# Mutating a minibinder against PA14_50900

Our target is the UPF0225 protein PA14_50900 from Pseudomonas aeruginosa: MTQPTCPCGSGDPLDDCCGRYHQGHPAPTAEALMRSRYSAYALGLVDYLRDTTLPAQQAGLDLDGIRAWSHGSTWLGLEVENHEVLGGQPEHARVTFVARWHDAEGEHAHRECSGFVQRNGRWYFLDPTVALKLGRNDPCPCGAGGKLKKCCGPWIT

Our starting minibinder is: GLEDLERAERFANSFQGGVYYPRARKIIREALKKGKSKEEAIKAIAEMLMEKGFSEEVAEIMARLFYRQYEAKQ

Computed backbone of the complex, before any changes:
């Protein structure tokens, strides 16, 4: 009896891979978080996608849209091409990946470099599609106390 | 401005922007079925995006990018 293979493409069983993070263990790296978010799309885990987005952005998420896209697509695979720790306080990272899915219009492939920030022992996705009405010199919404332009700004403004 | 263009392109081309494209696609298809112009379809997409909190300038740029994506798939 084999466990289902993780949708992220690691080759490991889900319960030994992204499933741990879905159940509450913090992802140890931005890459692990990115893989777990891809798996969450494939598995319909909308609350996980909300909860792993920068907290200040969560209220702006279109959760119904996320659910529709997740459920309306067949998720075909993920390839992680690069993971780079950028350093800083708070720590930032970026992950370059290709995601593939099929929907009513056919097959799609999307290559992206996504940004991530670590706060209080947890990595969070920085969502470029959630508009925050903040100035460059305002405190960063990540809560670390720095200015937006020198912190998460490149990813969320 | 240039910053709004860069931001709109980042949003429209992001993985997460895929949340909005199906809605834009539906708006385009319905508009064209009714004989509406490209510009009328773009305006309707921009109105939808403004309801989600995007500024008018960013929403218009995003709407045009979504329309271009639609055209490329035809």
């Amino acid at each position: 009896m084999t466990q289902p293979t993780c949708p992220c493409g690691s080759g490991d069983p889900l319960d030994d891979c992204c499933g741990r993070y879905h159940q509450g263990h913090p992802a140890p790296t931005a890459e692990a978080l990115m893989r777990s978010r891809y798996s969450a799309y494939a598995l319909g885990l909308v609350d996980y996608l909300r909860d792993t987005t920068l907290p200040a952005q969560q209220a702006g998420l279109d959760l119904d849209g996320i659910r529709a896209w997740s459920h309306g697509s067949t998720w075909l695979g993920l390839e992680v091409e690069n993971h780079e720790v950028l350093g800083g306080q708070p720590e930032h990272a970026r992950v370059t990946f290709v995601a593939r899915w099929h929907d009513a219009e056919g097959e799609h492939a999307h290559r992206e470099c996504s940004g991530f920030v670590q706060r209080n022992g947890r990595w969070y996705f920085l969502d470029p599609t959630v508009a925050l009405k903040l100035g460059r010199n305002d405190p960063c919404p990540c809560g670390a106390g720095g200015k937006l332009k020198k912190c998460c700004g490149p990813w969320i403004t | 401005g240039l910053e709004d263009l860069e931001r709109a392109e980042r949003f429209a081309n992001s993985f997460q922007g895929g949340v909005y494209y199906p809605r834009a696609r539906k708006i385009i298809r319905e508009a064209l079925k009714k004989g509406k112009s490209k510009e009328e379809a773009i305006k309707a997409i921009a109105e939808m995006l403004m309801e989600k909190g995007f500024s008018e300038e960013v929403a218009e740029i995003m709407a045009r990018l979504f329309y271009r994506q639609y055209e490329a798939k035809q």

Every structure here is predicted, and every verdict on binding is computed from those structures rather than measured.

## Round 1: R10W and Q16F

We begin by putting aromatics in place of binder R10, in helix 1, and Q16, in helix 2. The starting design has no reliable pose, so their contacts are unknown. With both mutations, predicted affinity stays equally poor. This variant cannot be placed convincingly either, and the start remains the current lead.

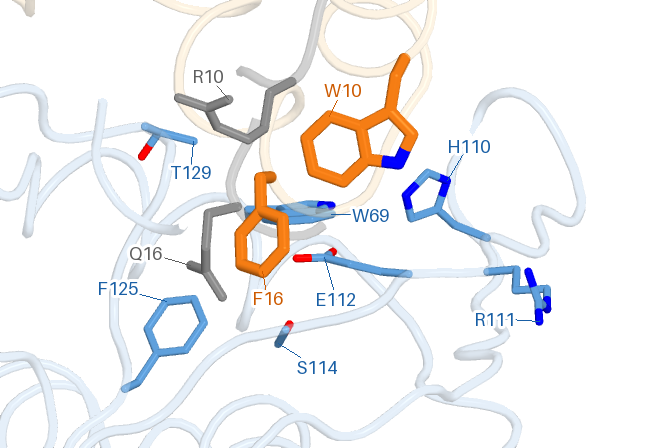
R10W and Q16F, with old side chains in gray, new ones in orange, and target residues including W69, F125 and T129 in blue. Each close-up shows one of several predicted models, with close polar atoms joined by dashes; some don't hold up in repeat predictions, and the text doesn't count them.

## Round 2: F11V

Next we shrink binder F11 in helix 1, again with no contacts to go on. F11V leaves the predicted hold on the target far tighter. Valine rests against target T129, so perhaps a small side chain fits where the ring could not. This becomes the current lead.

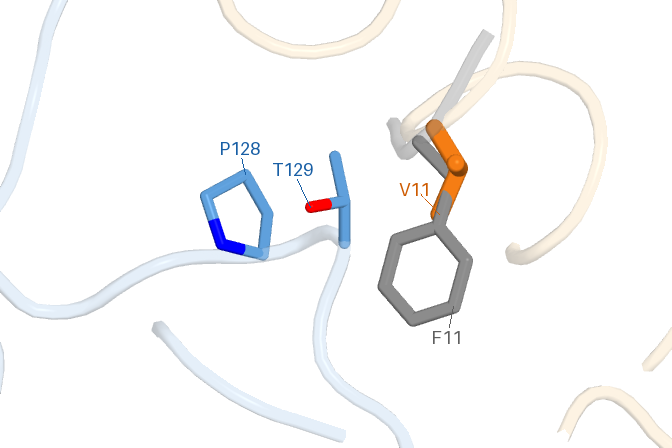
F11V beside target P128 and T129.

## Round 3: K73N

Binder K73, in helix 4, lies against target H108 and forms a salt bridge with target E105. The model suggests that K73N leaves affinity slightly lower. Asparagine hydrogen-bonds to E105 but cannot pair charges, and binder Y21 stops packing there, which may explain the small cost. We keep lysine.

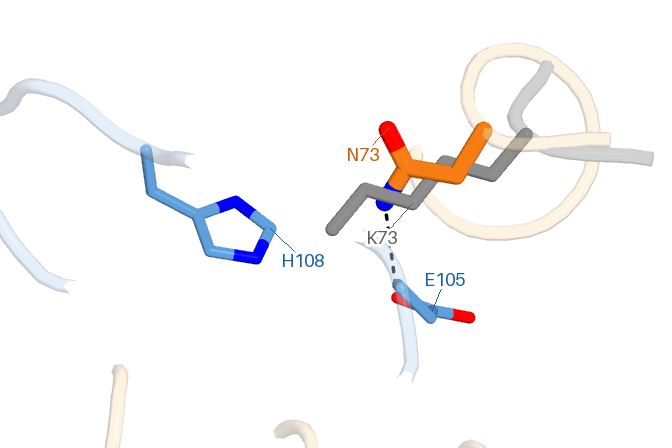
K73N with target E105 and H108.

## Round 4: S14Y

Binder S14 sits in a loop, brushing target H110, E112, P128 and T129. For the S14Y variant, computed affinity declines. Tyrosine packs against target E112 and P128 and hydrogen-bonds to the backbone of target C113. Binder R7 gains hydrogen bonds, but binder R10 trades target T157 for P154, and binder Y21 loses target E105. The ring may be nudging the binder out of position, so serine stays.

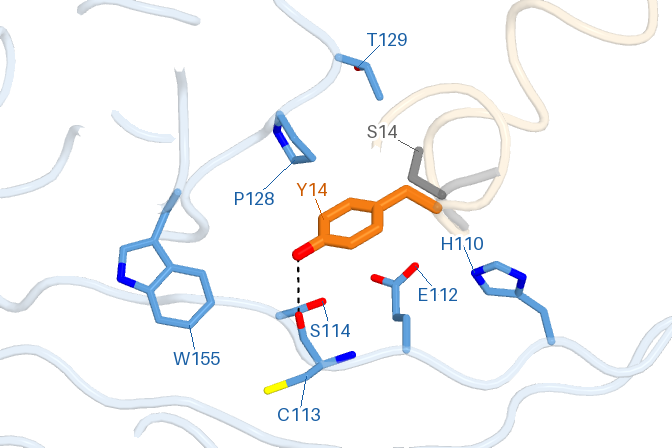
S14Y among target residues including E112, C113 and P128.

## Round 5: Q16E and F54Y

Binder Q16 hydrogen-bonds to target Y41 and contacts target F125, D127 and T129; binder F54, in a loop, also meets T129. In the double variant, predicted recognition of the target is about unchanged. Glutamate loses the Y41 bond and sits near the like charge of target E112, while tyrosine bonds to the T129 backbone and reaches target A131. Gains and losses may cancel, and we keep neither mutation.

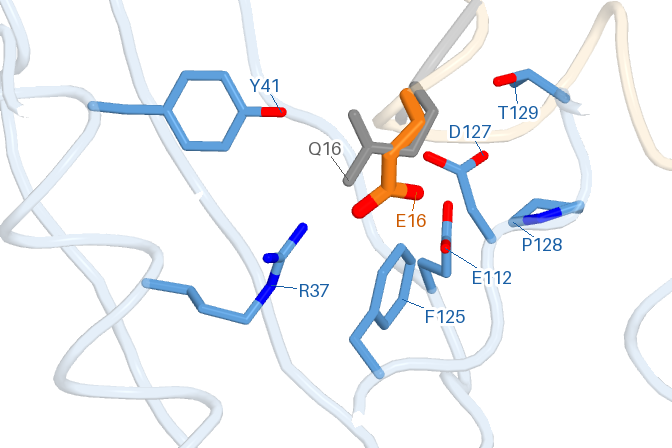
Q16E with target residues including Y41, E112, F125 and D127.

## Round 6: G18N

Binder G18, in helix 2, only grazes target W69. The G18N variant is predicted to bind more strongly. Asparagine lies against both W69 and W101 of the target, plausibly filling space that glycine leaves empty. G18N joins the current lead.

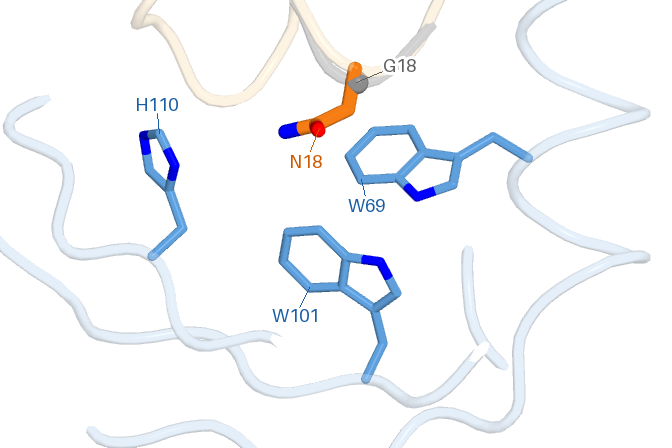
G18N beside target W69, W101 and H110.

## Round 7: Y20N and K73N

Binder Y20, in helix 2, leans on target T129, while binder K73 pairs with target E105. If both become asparagine, affinity is expected to decrease. N20 makes only glancing contact with target D62 and T129, and N73 hardly reaches E105. Lost aromatic packing is a plausible cause, though this round cannot separate the mutations. We set the pair aside.

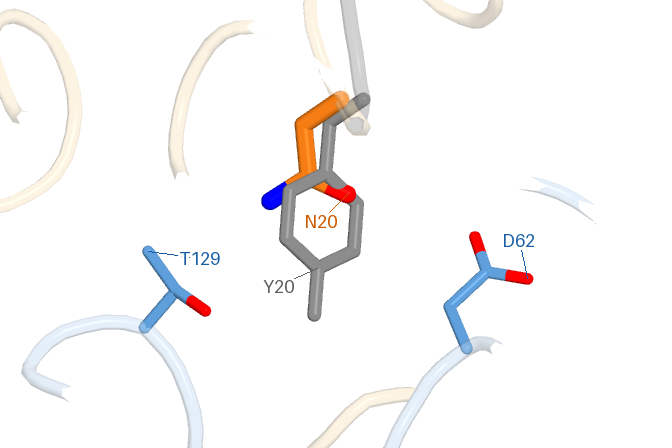
Y20N with target D62 and T129.

## Round 8: K73N

Now we change only binder K73, the salt-bridge partner of target E105, this time with G18N in place. K73N leaves the modelled hold about as it was. Asparagine packs and hydrogen-bonds with E105, apparently an adequate substitute here, which points to Y20N as the trouble last round. The current lead is unchanged.

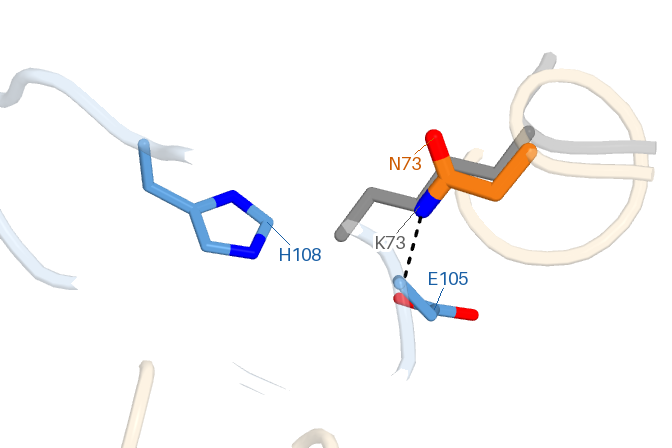
K73N beside target E105 and H108.

## Round 9: Q16E

We return to binder Q16, still bonded to target Y41 and touching target F125, D127 and T129. The model suggests that Q16E alone leaves affinity roughly where it was. Glutamate keeps F125 and D127 but gives up Y41 and approaches target E112. New contacts may compensate: binder P22 meets target W69, and binder R29 pairs with target E105. We retain glutamine.

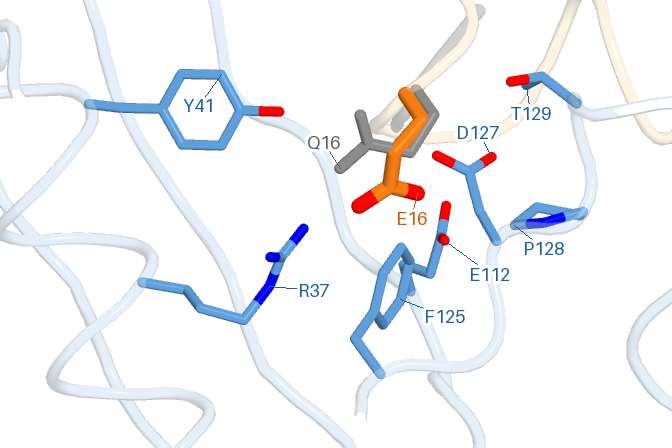
Q16E among target residues including Y41, E112 and F125.

## Round 10: R10S

Binder R10 reaches from helix 1 to hydrogen-bond with the backbone of target T157. For the R10S variant, predicted affinity falls. Serine just skims target P128 and is probably too short to replace that bond. Arginine stays.

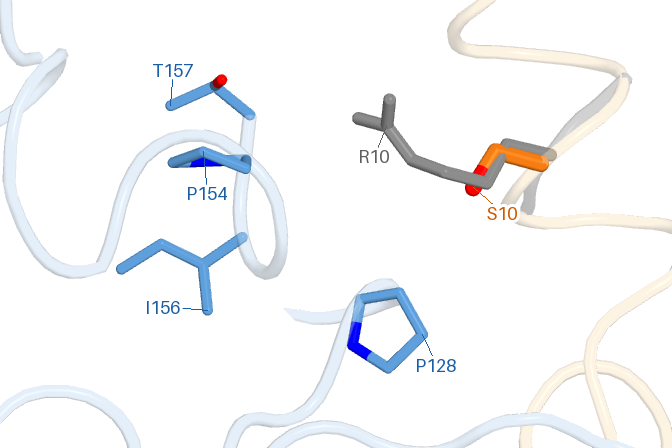
R10S with target P128, P154, I156 and T157.

## Round 11: R29E and K73N

Binder R29, in helix 2, lightly touches target E105, the partner of binder K73. In the variant with R29E and K73N, computed recognition of the target is better. N73 packs and hydrogen-bonds with E105, while E29 has no lasting target contact. Since K73N alone is neutral on this same lead, R29E seems to matter, by itself or in combination, though the contacts do not explain why. We carry both forward.

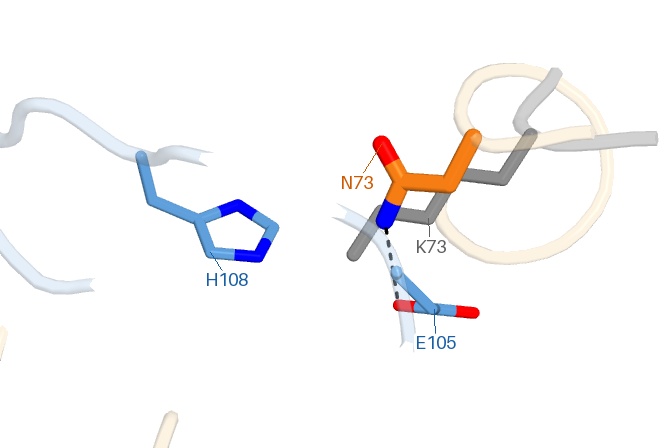
K73N near target E105 and H108.

## Round 12: P22H and E56K

Neither binder P22, in helix 2, nor binder E56, in helix 4, touches the target consistently. The variant with P22H and E56K is predicted to bind far more strongly. Histidine packs against target A68 and W69 and hydrogen-bonds to the A68 backbone; removing proline may also steady the helix. K56 finds no stable partner, though its charge might suit the target's acidic groups from a distance. We cannot divide the credit, and both enter the current lead.

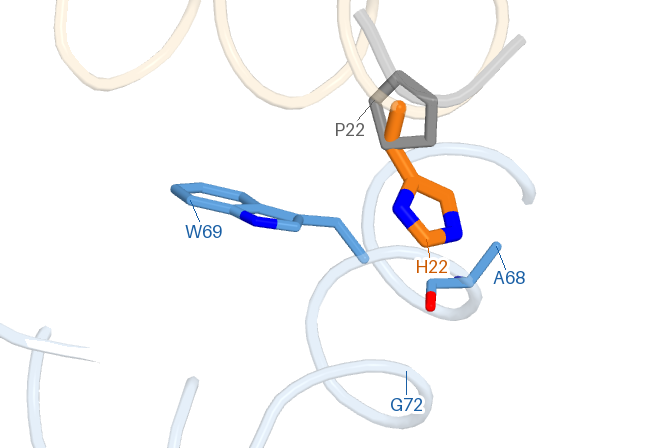
P22H beside target A68, W69 and G72.

## Round 13: Q16K and K52N

Binder Q16 bonds to target Y41 and contacts target F125 and D127, while binder K52, in helix 3, forms a salt bridge with target D62. With Q16K and K52N, affinity is expected to decrease slightly. K16 gains a salt bridge to D127 but forfeits the Y41 bond, and N52 scarcely reaches D62. Binder R10 and H22 also lose hydrogen bonds to the target backbone. The new charge pair may only partly repay these losses, and we keep the current lead.

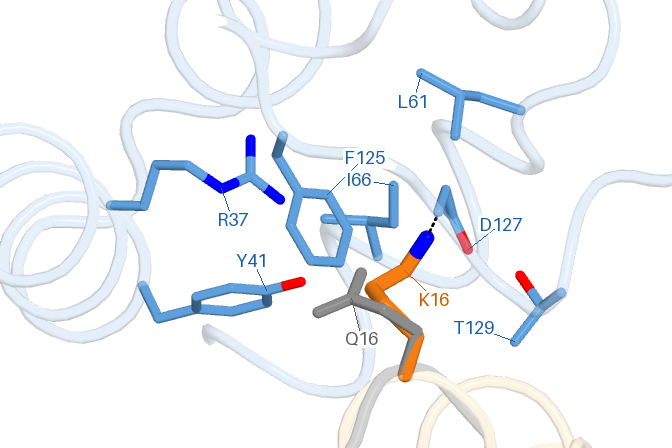
Q16K with target residues including Y41, I66, F125 and D127.

## Round 14: F15W and K52N

Binder F15, in helix 2, nestles among target Y41, W69, W75, F97, A99, W101 and H110, and binder K52 again pairs with target D62. Together, F15W and K52N leave the predicted hold looser. Tryptophan touches the same pocket residues, but the D62 salt bridge disappears, along with the same R10 and H22 bonds as last round. Those shared losses cast suspicion on K52N, and the larger ring may add strain, but neither is tested alone. We adopt neither.

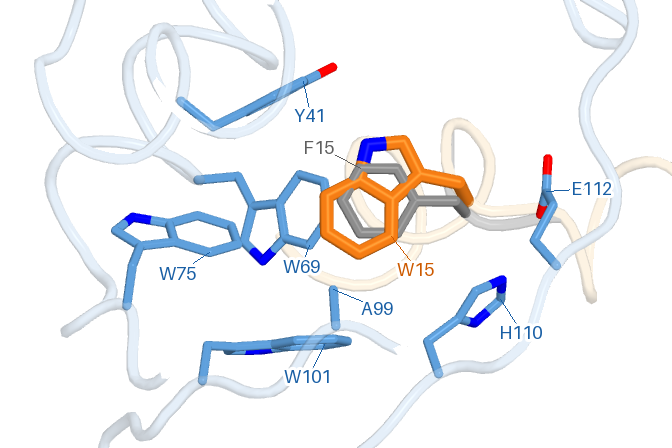
F15W among target residues including Y41, W69, W75 and W101.

## Together: F11V, G18N, P22H, R29E, E56K and K73N

The best design overall comes from round 12, and is predicted to bind far better than the start: GLEDLERAERVANSFQGNVYYHRARKIIEEALKKGKSKEEAIKAIAEMLMEKGFSKEVAEIMARLFYRQYEANQ

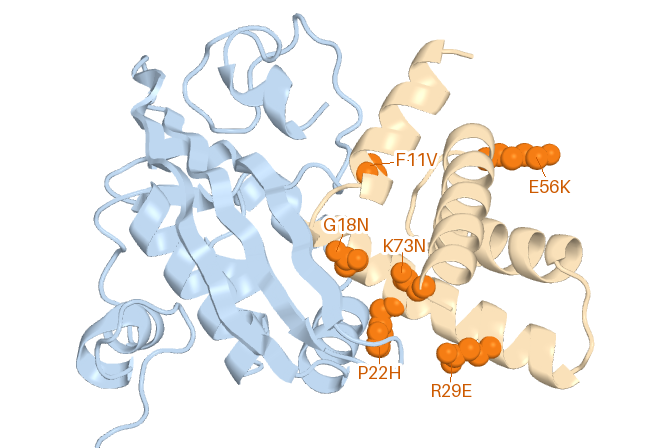
The final complex, with the target pale blue, the binder pale orange, and side chains that differ from the start as orange spheres.

So what does this target want? The predictions favor an interface built around binder helix 2. F15 occupies the aromatic pocket, with its backbone bonded to target H110 and E112. Binder N18, V19 and H22 gather around target W69, and position 20 appears to prefer tyrosine to a short polar group. Binder Q16 bonds to target Y41, although glutamate is tolerated.

In helix 1, the predictions favor a compact hydrophobic residue at 11 and a long hydrogen-bond donor, arginine, at 10. The target's acidic groups also find partners: D62 pairs with binder R23 and K52, while E105 accepts hydrogen bonds from binder Y21, N73 and Q74. Binder E29 and K56 belong to favored pairs of mutations despite lacking steady contacts.

On the binder, the predictions argue against phenylalanine at 11, tyrosine at 14, glycine at 18, and trimming the side chains at 10 or 20. More tentatively, they discourage proline at 22, enlarging F15 and giving up the charge at 52.